Side chains at the interface of a phosphatase minibinder

The target is a protein tyrosine phosphatase from Pseudomonadota, an enzyme of the kind that removes phosphate from tyrosine. Its site combines hydrophobic side chains, several basic residues and exposed backbone.

Target sequence: MLERILIVCIGNICRSPSAQALMSEALSHDKRTVRIDSAGLAARVGLPMEPTARAVLLEHRHRPPTHRACQLERSMLQQADLVLVMERQHLDSIYRIAPEARGKTFLLGKWQDEAEIQDPFRRDRTAFEQAYRQIRTAVEAWTVRLSH

Starting binder, a 65-residue design with two helices: DEFDEFDEEEQERFFRFLRKVSNQLSYLLDILEEKGNRRVFRDMERANDKLRELLLEFLIRNNRR

Co-folded model of the target and the binder:
Amino acid sequence: MLERILIVCIGNICRSPSAQALMSEALSHDKRTVRIDSAGLAARVGLPMEPTARAVLLEHRHRPPTHRACQLERSMLQQADLVLVMERQHLDSIYRIAPEARGKTFLLGKWQDEAEIQDPFRRDRTAFEQAYRQIRTAVEAWTVRLSH
Amino acid sequence: DEFDEFDEEEQERFFRFLRKVSNQLSYLLDILEEKGNRRVFRDMERANDKLRELLLEFLIRNNRR
């Protein structure tokens, strides 16, 4: 049933690749194979994970895989079983691309009272650390519910 | 859980049916938002939110099995 999770942000270099890395790590203990992908609503196509975002992950003992930003397409939304976004306005953007995805699209921060995760791009290190902690908390809440 | 009374094939069929209903409500929401009928839009949005929660609950439950 659950085979594909798609995580979406704007540029696909900070938030969604971080969430992808953390969720893939957390679900790697599960016998069921769940594919975790990420994409951007206005992706910086071909760019790797933003260096500060990557550094924060490494300092917290994660091993993020190689990443190249890709543009979100309707077919990705159609193929995903669960779509996770960072902000409420991302929901509106998803609905305009694929209205049929409305029933499977939620905030990553759903379990933290629908908290939004602000874009740290081009902000200071503190912004990246805050985004990381929010993403970690949100991913943990999802994976506890998904894995058992 | 109310889905415990359905076998696995029935649960999957029910899920697909609910997904289709939610998709149709989503298209209706687009029409209502465009036409500016705020009260009906909000009521239908709330109904669709309930459906979305049921679909998520079904997805989580079946992943555990």

The site spans the target's N-terminus, the loop around R32, the stretch from P99 to W111, and the C-terminal region from W142 to H148. All structures here are computer models, so every effect on binding is a computed prediction, not a measurement. Each variant is compared with the parent, the best design up to that point. Substituted positions always belong to the binder.

Q: What does R52->Q do in the binder's second helix?

A: It is predicted to be deleterious. R52 hydrogen-bonds to the backbone of target R102 and T105 and lies against R102, G103 and F106. The glutamine variant has no reliably modelled placement, so its contacts are unknown. A shorter, uncharged side chain may be a poor partner for that backbone.

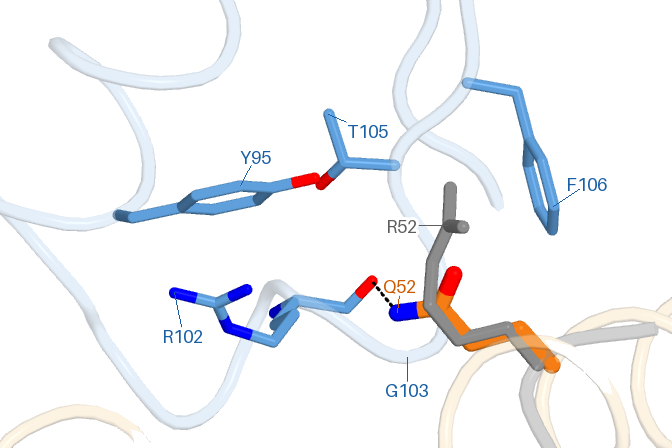
R52->Q near target R102, G103, T105 and F106, with the old side chain gray, the new one orange and target residues blue. Dashes in these pictures mark polar contacts in a single prediction; some don't hold up in repeat predictions, and the text doesn't count them.

Q: How do R52->K and N62->H fare together?

A: The pair is predicted to be beneficial and gives the new parent. K52 keeps the positive charge, the backbone bond to target T105 and the packing on G103 and F106, while exchanging its R102 contacts for a hydrogen bond to Y95. Near the end of the second helix, N62 had a backbone bond to target R32, whereas H62 rests on M1. Binder I60 also gains contact with target W111, and binder N63 stops packing against R32. Neither substitution can be credited alone.

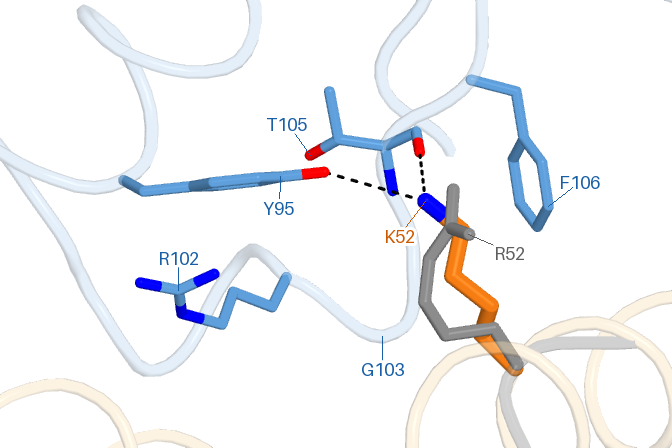
R52->K beside target Y95, G103, T105 and F106.

Q: What follows from K52->V?

A: A deleterious effect is predicted. Valine still touches target G103 and F106 but cannot make lysine's hydrogen bonds to Y95 and the T105 backbone. Binder R19 also comes close to the like-charged target K104. Packing alone appears insufficient at position 52.

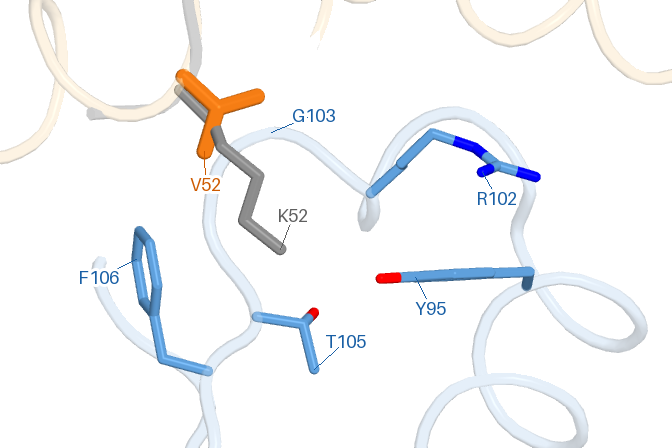
K52->V with target Y95, G103, T105 and F106.

Q: What is the effect of L56->Y with N63->D?

A: The combination is predicted to be strongly deleterious. In the second helix, L56 nestles among target F106, K110, W111 and W142. N63 touches target L2 and hydrogen-bonds to R32 and the L146 backbone. The variant cannot be positioned with confidence. Tyrosine may crowd the leucine's space, and aspartate lacks asparagine's side-chain hydrogen-bond donor, but these possibilities are not separated.

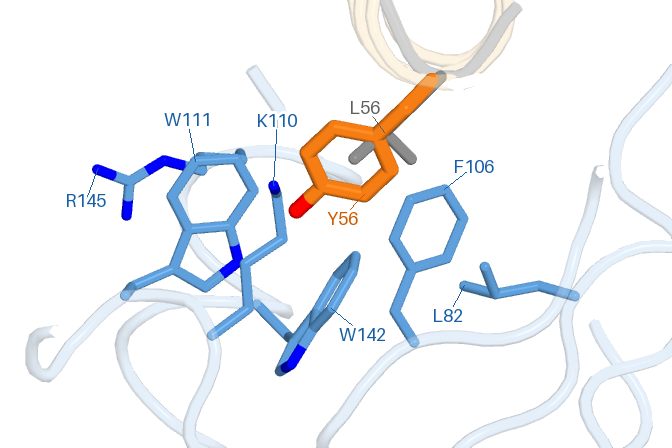
L56->Y laid onto the parent's pose, near target F106, K110, W111 and W142.

Q: And L56->K with N63->G?

A: This pair is also predicted to be strongly deleterious, with no dependable binding arrangement. Lysine brings a charge to leucine's largely aromatic surroundings, while glycine removes the side chain that reached target L2 and L146. Either could be responsible.

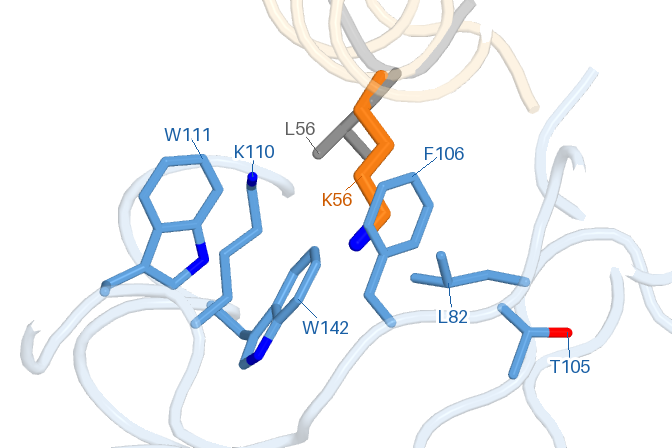
L56->K laid onto the parent's pose, near target L82, F106, K110 and W142.

Q: What happens with Y27->L in the first helix?

A: The substitution is predicted to be neutral, and the parent stays. Tyrosine hydrogen-bonds to target R74 and lies against P99; leucine keeps only the P99 contact. The R74 bond therefore seems dispensable.

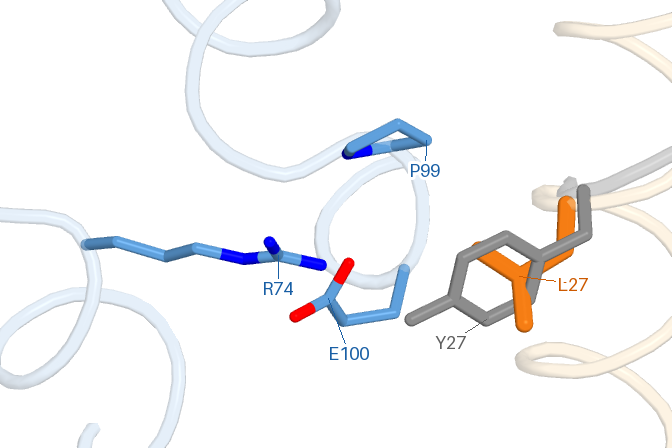
Y27->L near target R74, P99 and E100.

Q: What does L56->K do on its own?

A: It is predicted to be strongly deleterious. In place of leucine's fit against target F106, K110, W111 and W142, no trustworthy pose emerges. Burying a positive charge among aromatic rings and beside K110 is a likely cause. This substitution could by itself account for the earlier result with N63->G.

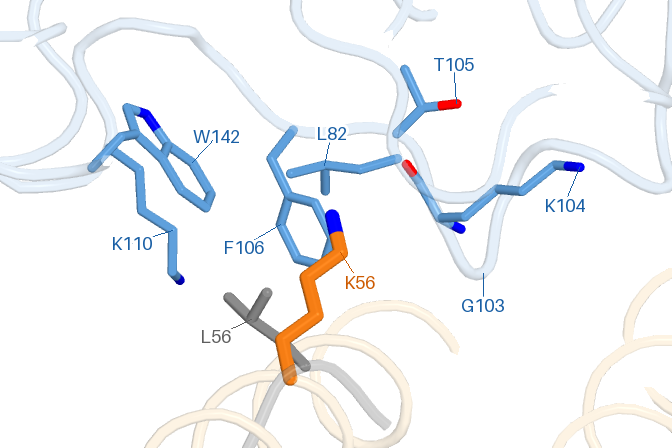
L56->K laid onto the parent's pose, with target L82, F106, K110 and W142.

Q: How does R64->K fare at the end of the second helix?

A: The predicted effect is neutral, so R64 remains. Arginine leans on target H148, whereas lysine only grazes R145 and H148. Binder N63 also loses a hydrogen bond to target R32. These contacts at the edge of the site appear to matter little.

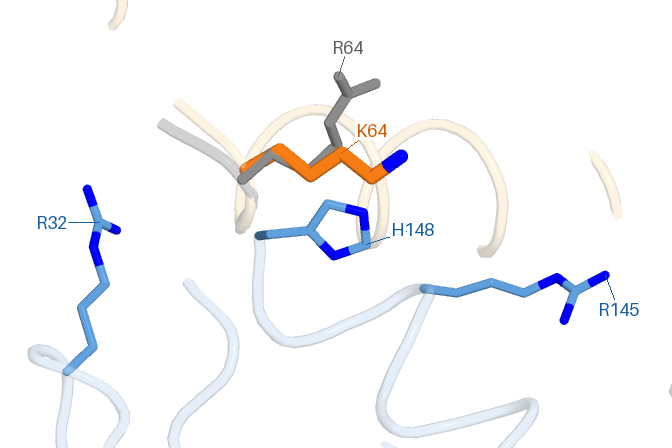
R64->K near target R32, R145 and H148.

Q: What comes of S26->G in the first helix?

A: It is predicted to be beneficial and is carried forward. Serine sits against target R102, while glycine only brushes P99 and R102. The contacts do not explain the gain. Removing the side chain might ease the helix's approach, even though glycine usually costs helical stability.

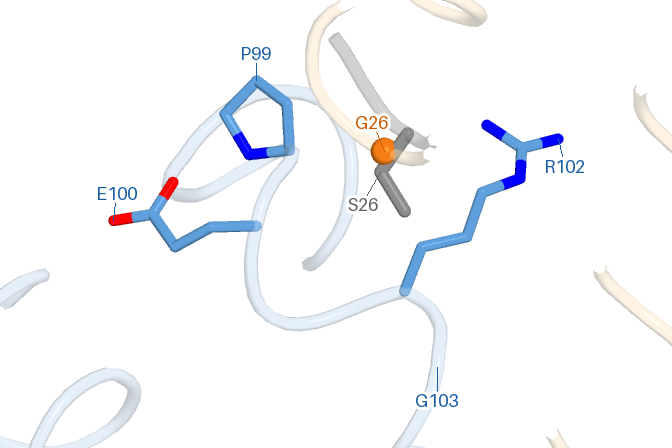
S26->G beside target P99, E100 and R102.

Q: What is the effect of K52->D?

A: A strongly deleterious effect is predicted. Aspartate retains contact with target G103 and F106 but loses lysine's bond to the T105 backbone. Backbone carbonyls welcome a positive hydrogen-bond donor and repel a carboxylate. That would explain why arginine and lysine suit this position, glutamine and valine do less well, and aspartate is especially costly.

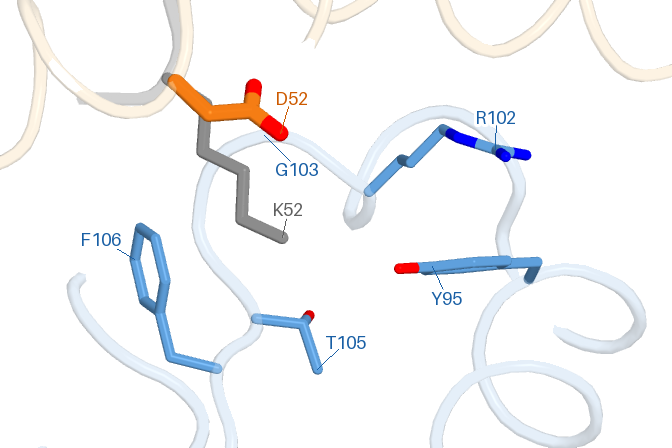
K52->D with target G103, T105 and F106.

Q: How do L29->D and E45->D fare together?

A: They are predicted to be deleterious. L29 in the first helix packs against target R102, and E45 in the second forms a salt bridge with it. In the variant, both aspartates and binder D49 form salt bridges with R102, and binder N48 touches it too. Extra ion pairs need not help: clustered acids repel one another and may not repay the loss of leucine's nonpolar contact.

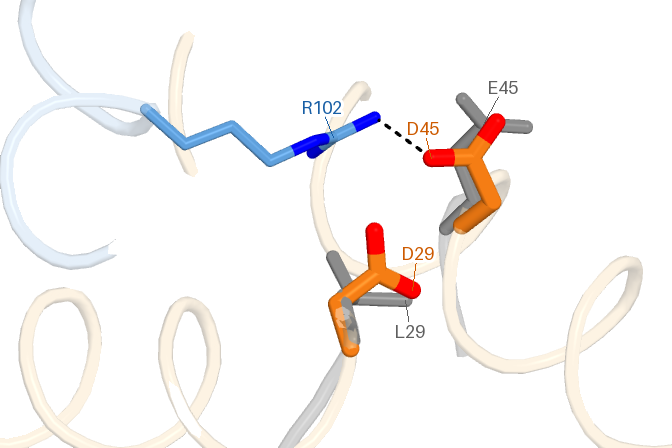
L29->D and E45->D around target R102.

Q: What does N63->H do?

A: It is predicted to be beneficial, and the variant becomes the parent. Asparagine touches target L2 and bonds to the L146 backbone. Histidine packs against target L2, D30, R32 and L146, hydrogen-bonds to D30, and uses its backbone to bond to R32. Its ring plausibly fills this corner better while remaining polar. Elsewhere, binder E12 reaches target M1 and binder R64 bonds to the R145 backbone, although binder I60 loses contact with W111.

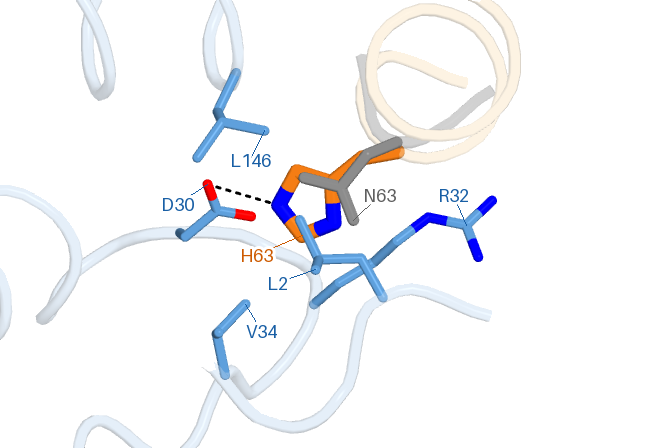
N63->H among target L2, D30, R32 and L146.

Q: What follows from E12->I, N48->H and F58->L together?

A: The set is predicted to be beneficial, and all three are kept. In the first helix, I12 touches target M1 as glutamate did, but offers the methionine a nonpolar partner. In the second, H48 lies against target R102, which asparagine hardly reached, while L58 gives up most of phenylalanine's contact with M1. Binder R19 gains a bond to the backbone of target G103. The individual contributions are unknown.

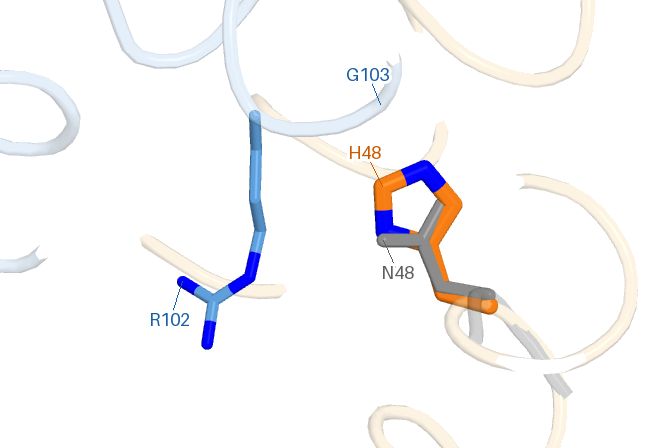
N48->H beside target R102 and G103.

Q: What is the outcome of R19->L, L29->F and H63->Y?

A: Together they are predicted to be strongly deleterious. R19, in the first helix, bonds to the backbone of target D81 and G103 and touches K104; leucine makes no lasting contact. F29 meets target R102 as leucine did. Y63 keeps histidine's interactions and adds packing on target D30 and V34. Binder E8 loses its salt bridge to target R32, and binder R64 no longer packs on R145 and L146. Losing R19's bonds is a plausible cause, but no substitution is isolated.

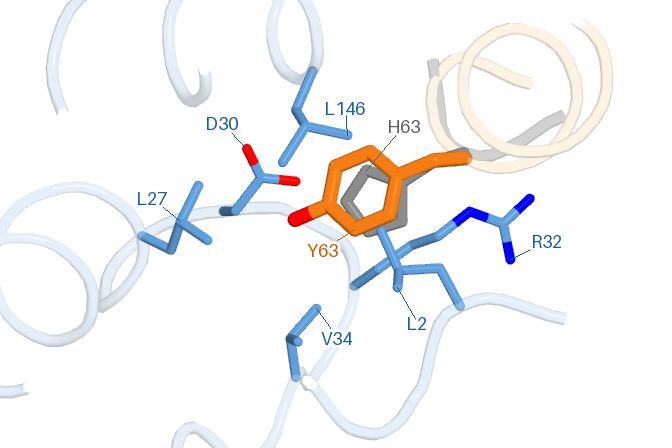
H63->Y among target L2, D30, R32, V34 and L146.

Q: How do E5->P, D30->A and R65->Q fare?

A: Their combined effect is predicted to be neutral, leaving the parent in place. Position 5, in the binder's opening loop, has no stable target contact either way. In the first helix, alanine touches target P99 just as binder D30 did. Terminal R65 skims target K31 and R32, and glutamine skims only R32. Little changes at the interface.

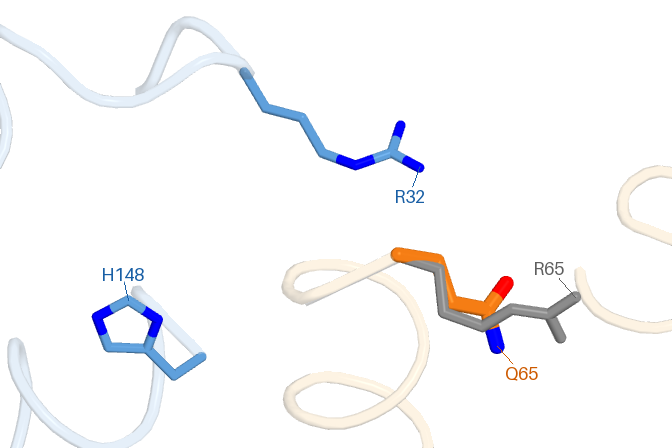
R65->Q near target R32 and H148.

Q: What about D4->A, Y27->L and R65->Q?

A: This set is predicted to be neutral and is not kept. Position 4, in the opening loop, never settles on the target, and position 65 stays marginal beside target K31 and R32. L27 preserves tyrosine's packing on target P99 and E100 without its hydrogen bonds to R74 and E100. Binder R19 also loses its bond to target G103, so that bond alone does not seem essential.

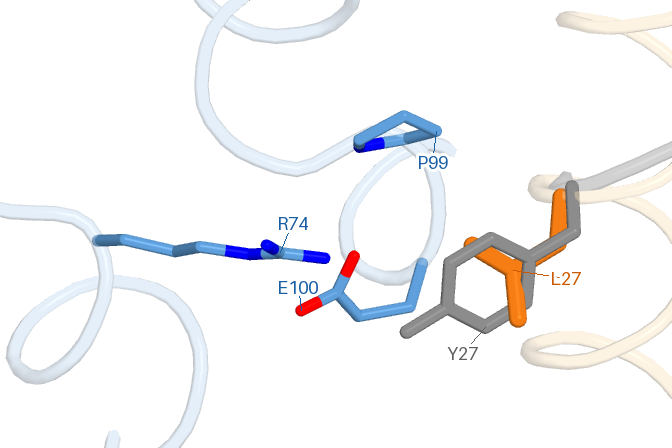
Y27->L with target R74, P99 and E100.

Q: What does D43->K do in the second helix?

A: The charge reversal is predicted to be neutral, and D43 stays. Neither side chain makes a persistent contact with the target, which probably explains the tolerance.

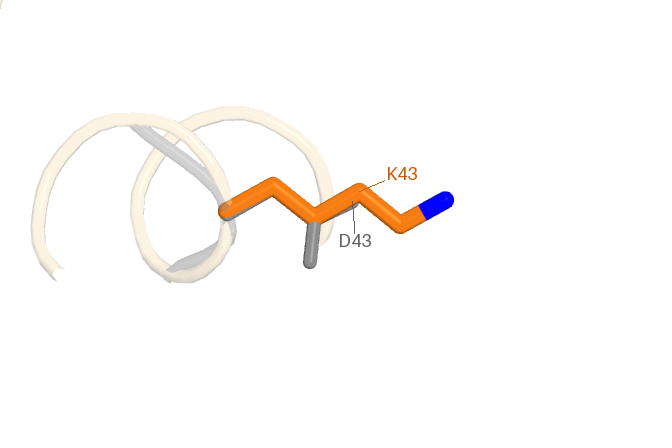
D43->K, with no target residue close enough to be drawn.

Q: What is the effect of L29->V with F41->I?

A: The pair is predicted to be deleterious. L29 packs against target R102 and F41, in the second helix, just reaches it; neither smaller replacement holds a target contact. Binder E45 trades its salt bridge with R102 for packing, while binder H48 gains a hydrogen bond and D49 a salt bridge to the same arginine. The new polar contacts apparently do not make up for what is lost.

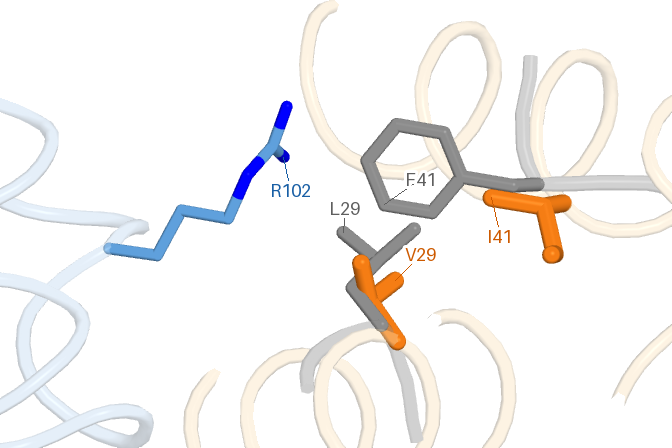
L29->V and F41->I near target R102.

The best design overall carries E12->I, S26->G, N48->H, R52->K, F58->L, N62->H and N63->H. It is predicted to be a large improvement on the start, with a confidently modelled interface.

Final sequence: DEFDEFDEEEQIRFFRFLRKVSNQLGYLLDILEEKGNRRVFRDMERAHDKLKELLLELLIRHHRR

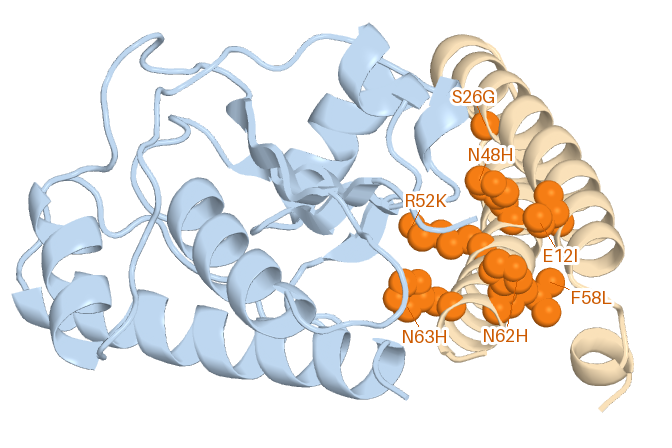
The final complex, with the target pale blue, the binder pale orange and side chains that differ from the start as orange spheres.

For this target, the predictions favor an interface built around binder positions 52 and 56. Position 52 wants a long, positive donor, lysine or arginine, for the target backbone at R102 and T105. Position 56 favors leucine against target F106, K110, W111 and W142. Histidine is favored at 63, among target L2, D30, R32 and L146, and glycine at 26.

With less certainty, because they were changed only in combinations, the predictions favor L29, E45 and H48 around target R102, I12 and H62 at target M1, and R19 at the target backbone near D81 and G103. Binder positions 4, 5, 27, 30, 43, 64 and 65 tolerate the replacements tried.

The predictions argue against short, uncharged or acidic side chains at 52, lysine and possibly bulky rings at 56, and trading nonpolar contact with target R102 for more salt bridges.